Q: The target is the DUF1488 domain-containing protein from Sphingobium, and the binder is an 84-residue minibinder. Structures and binding verdicts alike are computed, the verdicts resting on how good each predicted interface looks, and nothing here is measured.
Target sequence: MVGNLEVRWDTADNMGWDLQIHVNDGQSLLLALIHRTLIEKAAPHVDGDTLAKATAIRDRVEAAIASAYENGRFASVYEAGSAFVMHRGLQITAADF
Starting design: NPDVKLSKKEVAYFMNKLARRLREEGLEEERIDKGVMEVLKEVERRGEKPSQRELFLLFIEIAKRRDPEIARGLERLYREIIEN

Predicted complex (target, then binder):
Amino acid sequence: MVGNLEVRWDTADNMGWDLQIHVNDGQSLLLALIHRTLIEKAAPHVDGDTLAKATAIRDRVEAAIASAYENGRFASVYEAGSAFVMHRGLQITAADF
Amino acid sequence: NPDVKLSKKEVAYFMNKLARRLREEGLEEERIDKGVMEVLKEVERRGEKPSQRELFLLFIEIAKRRDPEIARGLERLYREIIEN
Repeated sequence: MVGNLEVRWDTADNMGWDLQIHVNDGQSLLLALIHRTLIEKAAPHVDGDTLAKATAIRDRVEAAIASAYENGRFASVYEAGSAFVMHRGLQITAADF
Repeated sequence: NPDVKLSKKEVAYFMNKLARRLREEGLEEERIDKGVMEVLKEVERRGEKPSQRELFLLFIEIAKRRDPEIARGLERLYREIIEN
């Protein structure tokens, strides 16, 4: 856990252009979206899909999520459950890597 | 393929992509959120799986009624994402 964030890797899902991961900050459940190109650039020699690459560099991914959190890069994120809901999410950028 | 029908998860994901792009253009998040949630409510009401194209056009239609600035942003993105 980087900072006070719990990154829930068991929730990690490859959504095509982004990797989606739930993050618990001790107060609420946040949704991190990380564009696949950021992961590809960070793990260029790791075999596999975006999730496999991200898992291989999970410490960097967690640090990037923490960076976005500490720099206040929050944004609304929409999720499908029994109904559509809006969450507070994290917008991870190249600067966070 | 913009005409492939989307699951509910894929609908939410696509709307996140559009919202992010609109925010990057400087449009206000609360105004974007209102439009997105209206689109998602309509998708639930219709009960049928939409395509990316159908979602885009629905969002444009809703935005034209409520928020012309967002509608113009969506029209630019439509040309970029759907027509390219």
The first design makes two mutations on the binder's helix 1, A12I and K17R. How does it do?

A: It is far less likely to bind, by the model, so the starting design stays the current lead. Binder A12 packs on the target's E79 and F84, while binder K17 only grazes the target's W17. With the mutations, the binder is no longer placed with confidence, so there are no new contacts to read. Isoleucine is bulkier than alanine and may crowd that spot, though the two changes are not separated.

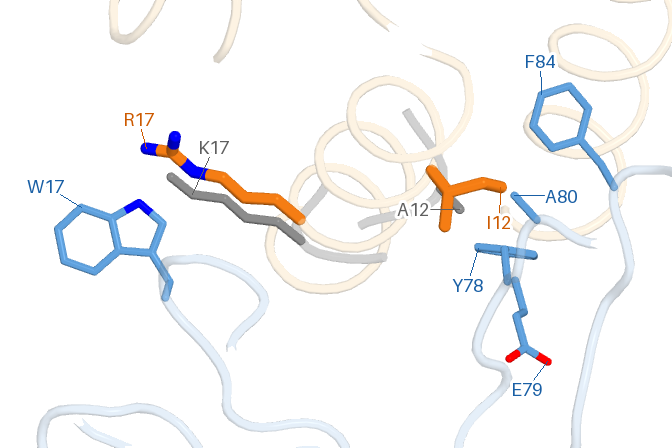
A12I and K17R, with target residues W17, Y78, E79, A80 and F84; the old side chains are gray, the new ones orange and the target's residues blue. These views use one predicted model apiece and draw its polar contacts as dashes; the text follows the consensus of the predictions, so the two can differ.

Q: The next design joins V11L + R23Y on helix 1 with E44W on helix 2. What happens?

A: It underperforms the current lead in silico by a wide margin. Before the change, binder V11 packs on the target's F84, R23 H-bonds to Q91, and E44 packs on A83 and F84 while H-bonding to the backbone of F84. The model finds no reliable placement afterwards. Tryptophan has no acid group to replace E44's, which may matter, but any of the three could be responsible.

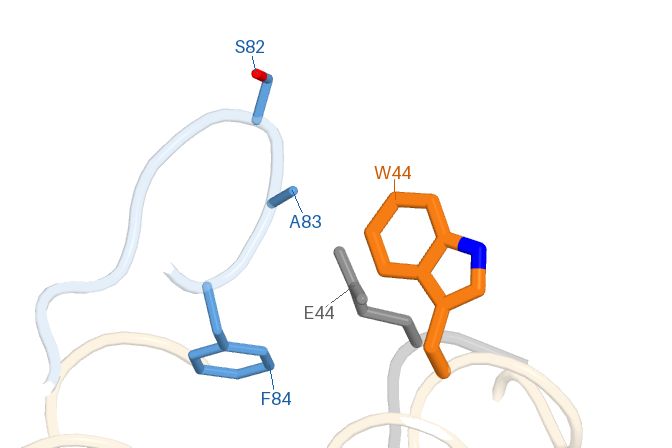
E44W beside target residues S82, A83 and F84.

Q: Now Y13N on helix 1, with V43L on helix 2. Binder Y13 packs on the target's M15, W17 and D18 and H-bonds to D18 and to the backbone of W17 and D18. What does asparagine do there?

A: This design outperforms the current lead in silico and takes its place. N13 is smaller and reaches less: it packs on the target's M15 and W17 and H-bonds to the backbone of M15, but loses D18. At position 43, valine's slight touch on F84 gives way to no steady contact. The contacts don't explain the gain, and neither mutation can be given the credit.

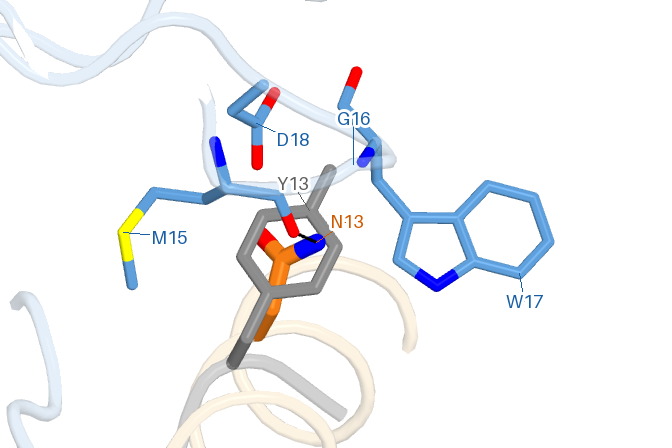
Y13N beside target residues M15, G16, W17 and D18.

Q: With N13 and L43 in the current lead, the next design tries N13Y + E10Q on helix 1 and E29D at helix 2. Does it bind better?

A: It is less likely to bind, by the model, and is not kept. Y13 regains the target's D18, with H-bonds to its side chain and backbone. Binder E10 touches nothing steadily before or after. E29, however, packs on the target's A75 and H-bonds to the backbone of S76, whereas D29 only grazes both. Aspartate's shorter side chain may fall short, but the loss belongs to the set.

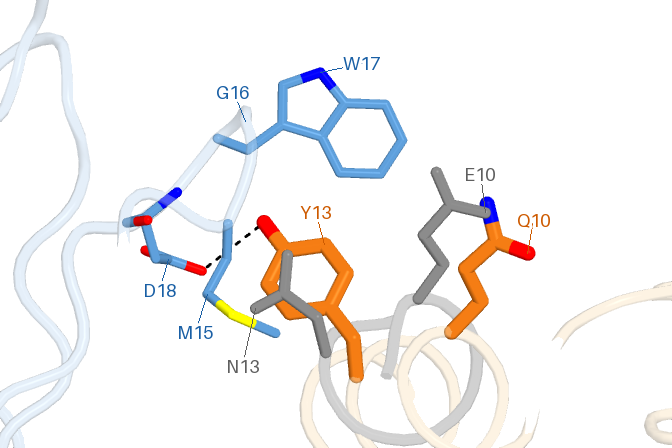
N13Y and E10Q, with target residues M15, G16, W17 and D18.

Q: What if N13Y comes instead with K41R on helix 2 and F56L on helix 3?

A: That underperforms the current lead in silico. Here Y13 only packs on the target's M15, giving up N13's contact with W17 and its H-bond to the backbone of M15. Binder positions 41 and 56 have no steady target contact in either version. A tyrosine that makes so few contacts may bring little, though F56L could also matter in ways the contacts don't show.

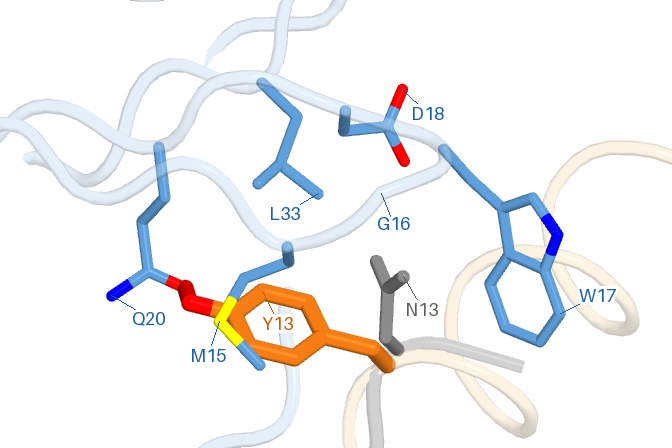
N13Y beside target residues M15, G16, W17, D18, Q20 and L33.

Q: Three helix 1 mutations come next: N13Q + R20A + R23F. How does the design fare?

A: It is far less likely to bind, by the model, and the current lead stands. In that lead, binder R20 packs on the target's Q91, R23 H-bonds to Q91, and N13 holds M15 and W17. None of this survives as a confident pose. Two arginines are gone, so lost polar contact with Q91 is a plausible cause, but the trial cannot isolate it from N13Q.

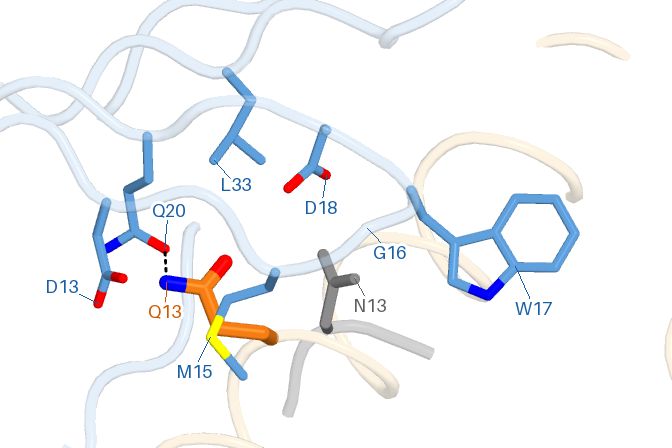
N13Q, with target residues D13, M15, G16, W17, D18, Q20 and L33.

Q: Consider large aromatics on helix 1: K8Y + A12F + N16Y. Binder K8 packs on the target's F84 and H-bonds to the backbone of G81 and S82. Can the site take them?

A: The model says no: the design underperforms in silico by a large margin, and the binder loses its confident placement. A12 lies against the target's E79 and F84, and N16 packs on L33, V77 and Y78 while H-bonding to the backbone of Y78. Both are in contact already, so the added bulk may not fit. Which of the three does the damage is unknown.

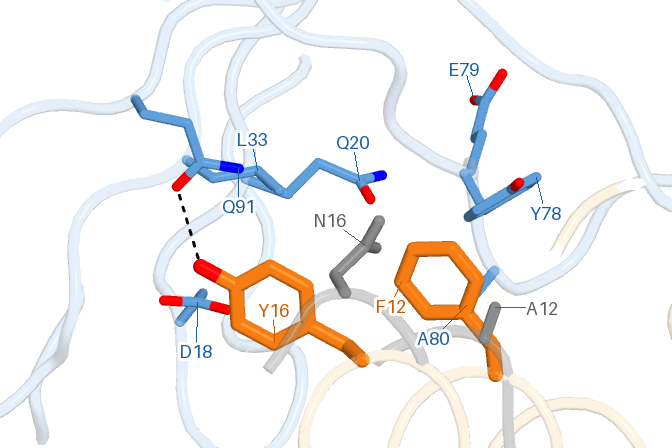
N16Y and A12F, with target residues D18, Q20, L33, Y78, E79, A80 and Q91.

Q: And the polar set K9R + N16D + A19Q, again on helix 1?

A: This design is also far less likely to bind, by the model. In the current lead, binder K9 forms a salt bridge with the target's D13 and packs on M15, N16 holds Y78 and its neighbors, and A19 packs on Y78. No confident pose remains. K9R keeps the positive charge, so charge loss there is not the reason; N16D adds a negative charge beside largely nonpolar residues, which may be unfavorable.

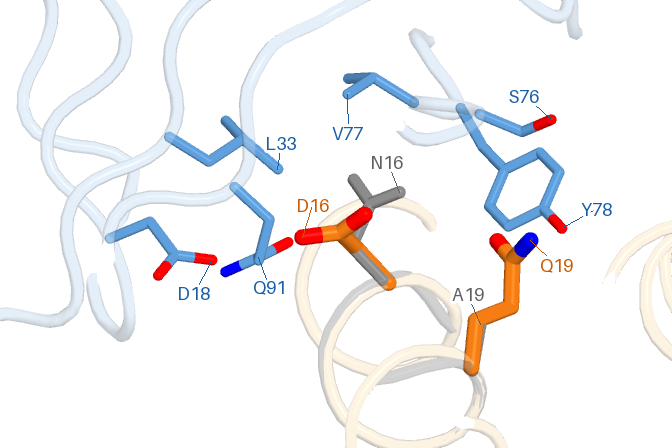
N16D and A19Q, laid onto the earlier design's pose, with target residues D18, L33, S76, V77, Y78 and Q91.

Q: The next design makes only N13Y on helix 1 and E29D on helix 2. What is the outcome?

A: It underperforms the current lead in silico. Y13 packs on the target's M15 and W17 but lacks the H-bond N13 makes to the backbone of M15. D29 H-bonds to S76 and its backbone, yet no longer packs on A75. Elsewhere, N16 loses L33, A19 loses Y78 and R20 loses Q91, while R23 gains A75. The thinner packing may outweigh the polar gain.

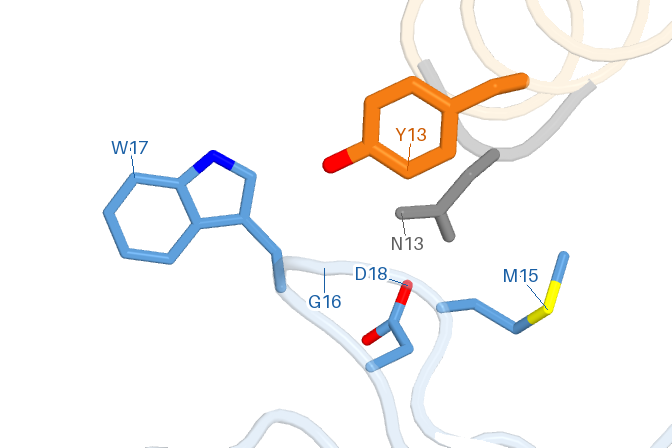
N13Y beside target residues M15, G16, W17 and D18.

Q: Next is A12I + N16L on helix 1 with E29H on helix 2. Does more nonpolar surface help?

A: Not in this combination: it is far less likely to bind, by the model, and no confident pose remains. Binder N16 had H-bonded to the backbone of the target's Y78, and leucine's side chain cannot H-bond. That loss is a reasonable suspect, but A12I adds bulk near E79 and F84, and E29H removes an acid near A75 and S76, so the blame is shared.

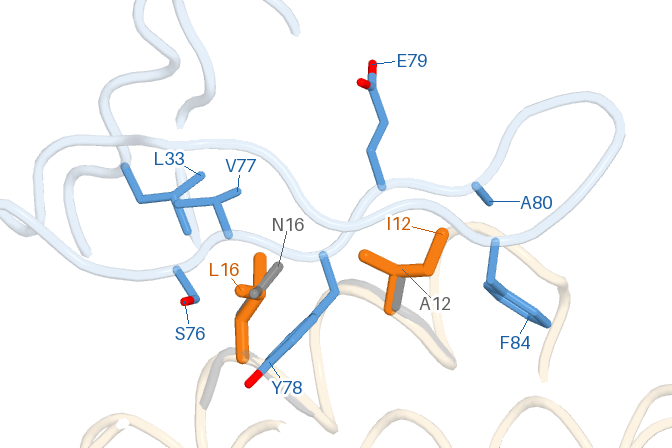
N16L and A12I, laid onto the earlier design's pose, with target residues L33, S76, V77, Y78, E79, A80 and F84.

Q: How about K9M + A12W on helix 1, plus M37Y on helix 2?

A: The design underperforms the current lead in silico by a wide margin, with the binder's placement lost. Binder K9 had paired with the target's D13, A12 had packed on E79 and F84, and M37 on Y78 and M86. Methionine carries no charge, so K9M gives up the salt bridge; that may contribute, alongside the much larger side chain at position 12.

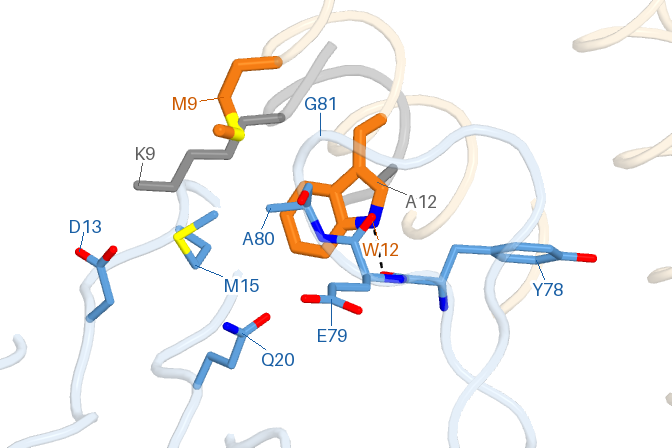
A12W and K9M, with target residues D13, M15, Q20, Y78, E79, A80 and G81.

Q: A subtler pair: M15I on helix 1 and I32L on helix 2. Both binder residues only graze the target's Y78. Does reshaping them matter?

A: It does, and the design is less likely to bind, by the model. I15 now packs on the target's Y78, but L32 loses its faint touch and binder A19 no longer packs on that same tyrosine. All these side chains are nonpolar, so polarity is not the issue. The contacts are traded rather than clearly lost, and don't fully explain the drop.

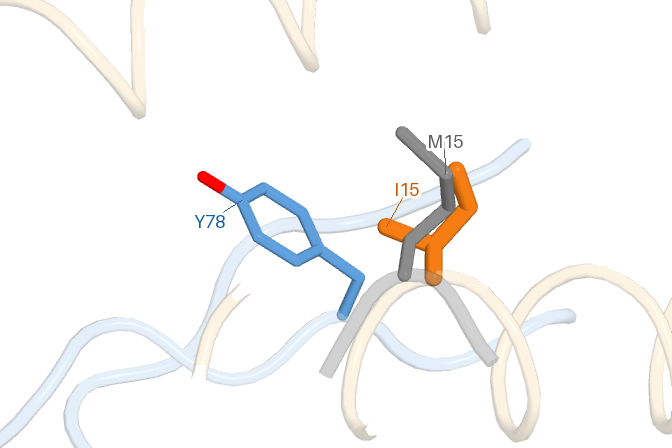
M15I beside target residue Y78.

Q: What about R23T on helix 1 with D33L on helix 2? Binder D33 H-bonds to the target's S76 and Y78 and packs on M86.

A: This one underperforms the current lead in silico. L33 merely grazes the target's S76, Y78 and M86, and T23 loses the H-bond to Q91. N13 gains H-bonds to D18 and the backbone of W17 but drops the one to the backbone of M15; A12 also loses E79, and A19 loses Y78. Leucine cannot replace aspartate's H-bonds, a likely part of the cost.

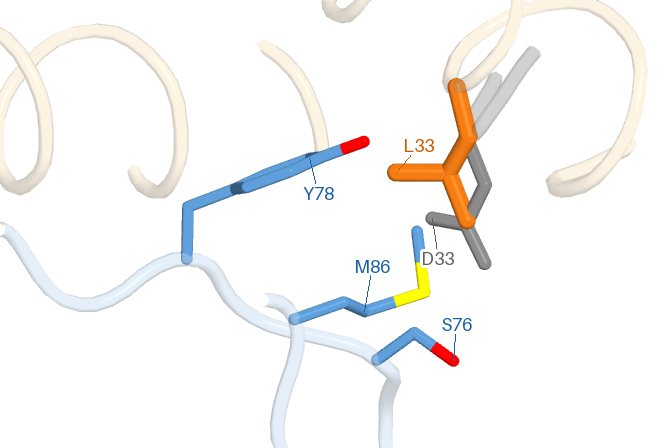
D33L beside target residues S76, Y78 and M86.

Q: Does threonine do better at 33? The design is K8S on helix 1 with D33T + E44M on helix 2.

A: It is far less likely to bind, by the model, and no confident pose is found. Three polar anchors change together: binder K8 at the backbone of the target's G81 and S82, D33 at S76 and Y78, and E44 at the backbone of F84. All three lose their charge, which may weaken the hold, but threonine's own effect cannot be singled out.

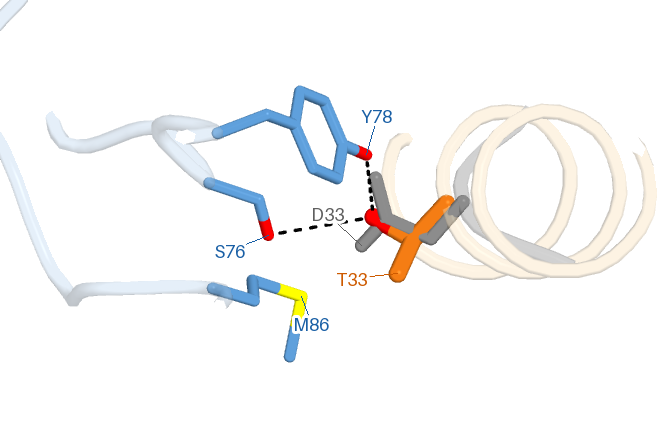
D33T beside target residues S76, Y78 and M86.

Q: Two helix 2 mutations follow, E38A + K41R. What do they change?

A: Very little: the design is about as likely to bind as the current lead, by the model, and does not replace it. Neither binder position has steady contact with the target, before or after. That probably explains the tolerance.

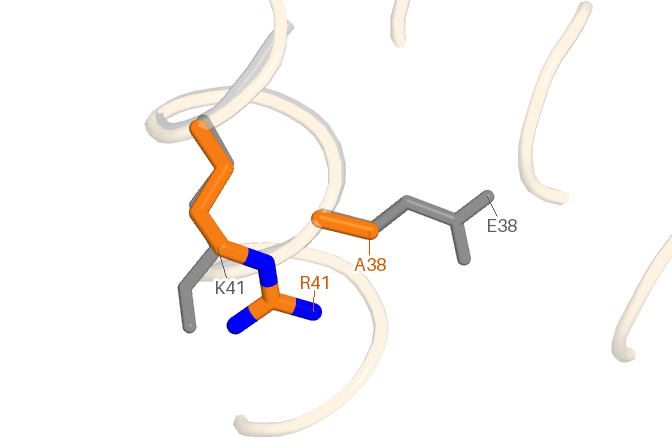
E38A and K41R, with no target residue close enough to be drawn.

Q: Now A12V + R23Q on helix 1, with Q52K on helix 3. Is valine small enough for position 12?

A: The design is far less likely to bind, by the model, although the pose can be read this time. V12 packs on the target's Y78, E79, A80 and F84, more than A12 reaches. Yet Q23 loses R23's H-bond to Q91, K52 loses a faint touch on W17, and A19 loses Y78. Extra contact at 12 doesn't rescue the set; crowding is possible, but the contacts don't settle it.

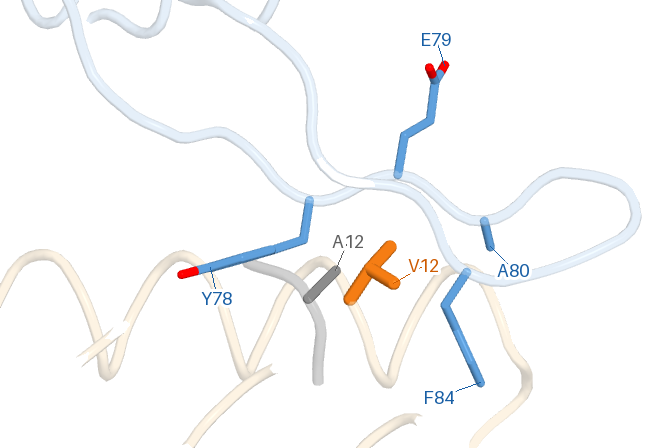
A12V beside target residues Y78, E79, A80 and F84.

Q: The next design combines N13Y + K17V on helix 1 with K41R on helix 2. Binder K17 packs on the target's W17 in the current lead. How does the trio perform?

A: It strongly outperforms the current lead in silico and becomes the new one. Y13 packs on the target's M15, W17, D18 and L33, and H-bonds to D18 and to the backbone of M15, W17 and D18. V17 still packs on W17, while position 41 stays out of contact. A nonpolar valine may suit the aromatic W17 better than a charged lysine, but no trial isolates K17V.

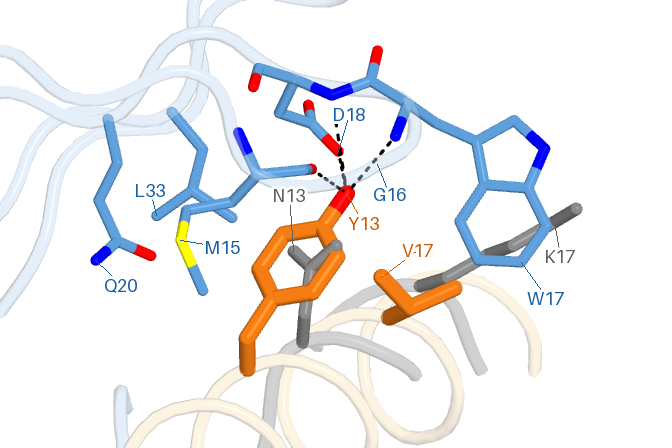
N13Y and K17V, with target residues M15, G16, W17, D18, Q20 and L33.

Q: With Y13, V17 and R41 now in the current lead, what do N16T on helix 1 and L43V on helix 2 do?

A: They make binding less likely, by the model. T16 keeps the H-bond to the backbone of the target's Y78 and the packing on V77, but no longer packs on Y78 itself. V43 gains F84, and R20 gains Q91. Against that, Y13 loses L33 and the backbone of M15, and E29 loses its packing on S76. Threonine's smaller side chain may cover less, though L43V is also involved.

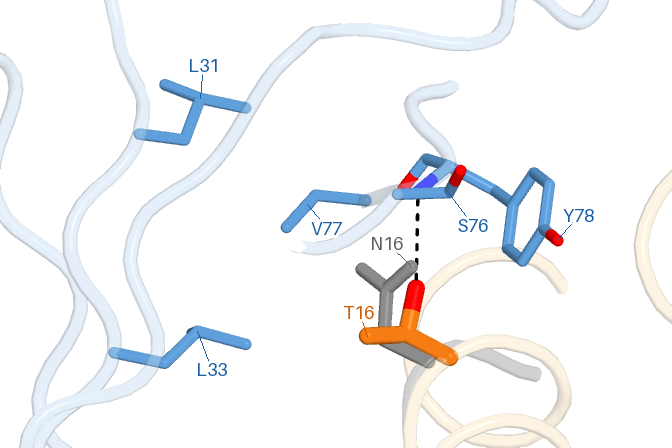
N16T beside target residues L31, L33, S76, V77 and Y78.

Q: And E10K + R23K on helix 1 with Q52E on helix 3?

A: The model sees no real difference, so the current lead is kept. Binder position 10 grazes the target's M15 either way, K23 still grazes A75 and S76, and E52 loses a faint touch on W17. N16 gains L33, while Y13 loses its H-bond to the backbone of M15. The mutated positions are all marginal in this lead, which may be why so little changes.

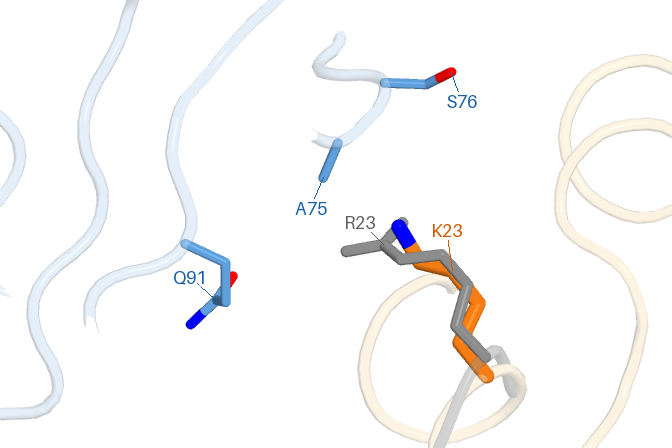
R23K beside target residues A75, S76 and Q91.

Q: Which design is best overall, then?

A: The one carrying Y13, V17, R41 and L43. It is far more likely to bind than the starting design, by the model, and differs from it by K17V + K41R + V43L, since position 13 has returned to tyrosine.
Best design: NPDVKLSKKEVAYFMNVLARRLREEGLEEERIDKGVMEVLRELERRGEKPSQRELFLLFIEIAKRRDPEIARGLERLYREIIEN

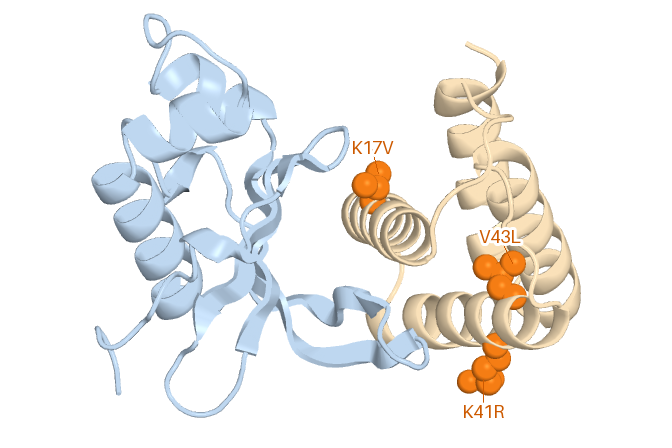
The whole final complex, with the target pale blue, the binder pale orange and the side chains that differ from the start as orange spheres.

Q: What does this target want from a binder?

A: The predictions favor a helix 1 that sets tyrosine at 13 against the target's M15, W17 and D18, with a small nonpolar residue at 17 beside W17. Tyrosine did not win in every setting, so that pairing is a lead to test, not a rule. They also favor lysine at 9 for D13, and asparagine at 16, which H-bonds to the backbone of Y78; every set replacing either one lost. Keep 12 as alanine: valine, isoleucine, phenylalanine and tryptophan all appeared in sets that fared far worse, though never alone.

On helix 2, the predictions favor acids at 29, 33 and 44, facing S76, S76 with Y78, and the backbone of F84. Glutamate looks safer than aspartate at 29. Nonpolar V36, M37 and L40 cover Y78, with M37 also reaching M86 and L40 reaching F84.

Avoid bulk at 12 and the loss of polar groups at 16 and 33. Positions 38 and 41, away from the target, look free to vary, and 23 accepts lysine in the final setting. Most mutations were tried in company, so these remain predicted preferences, not proven causes.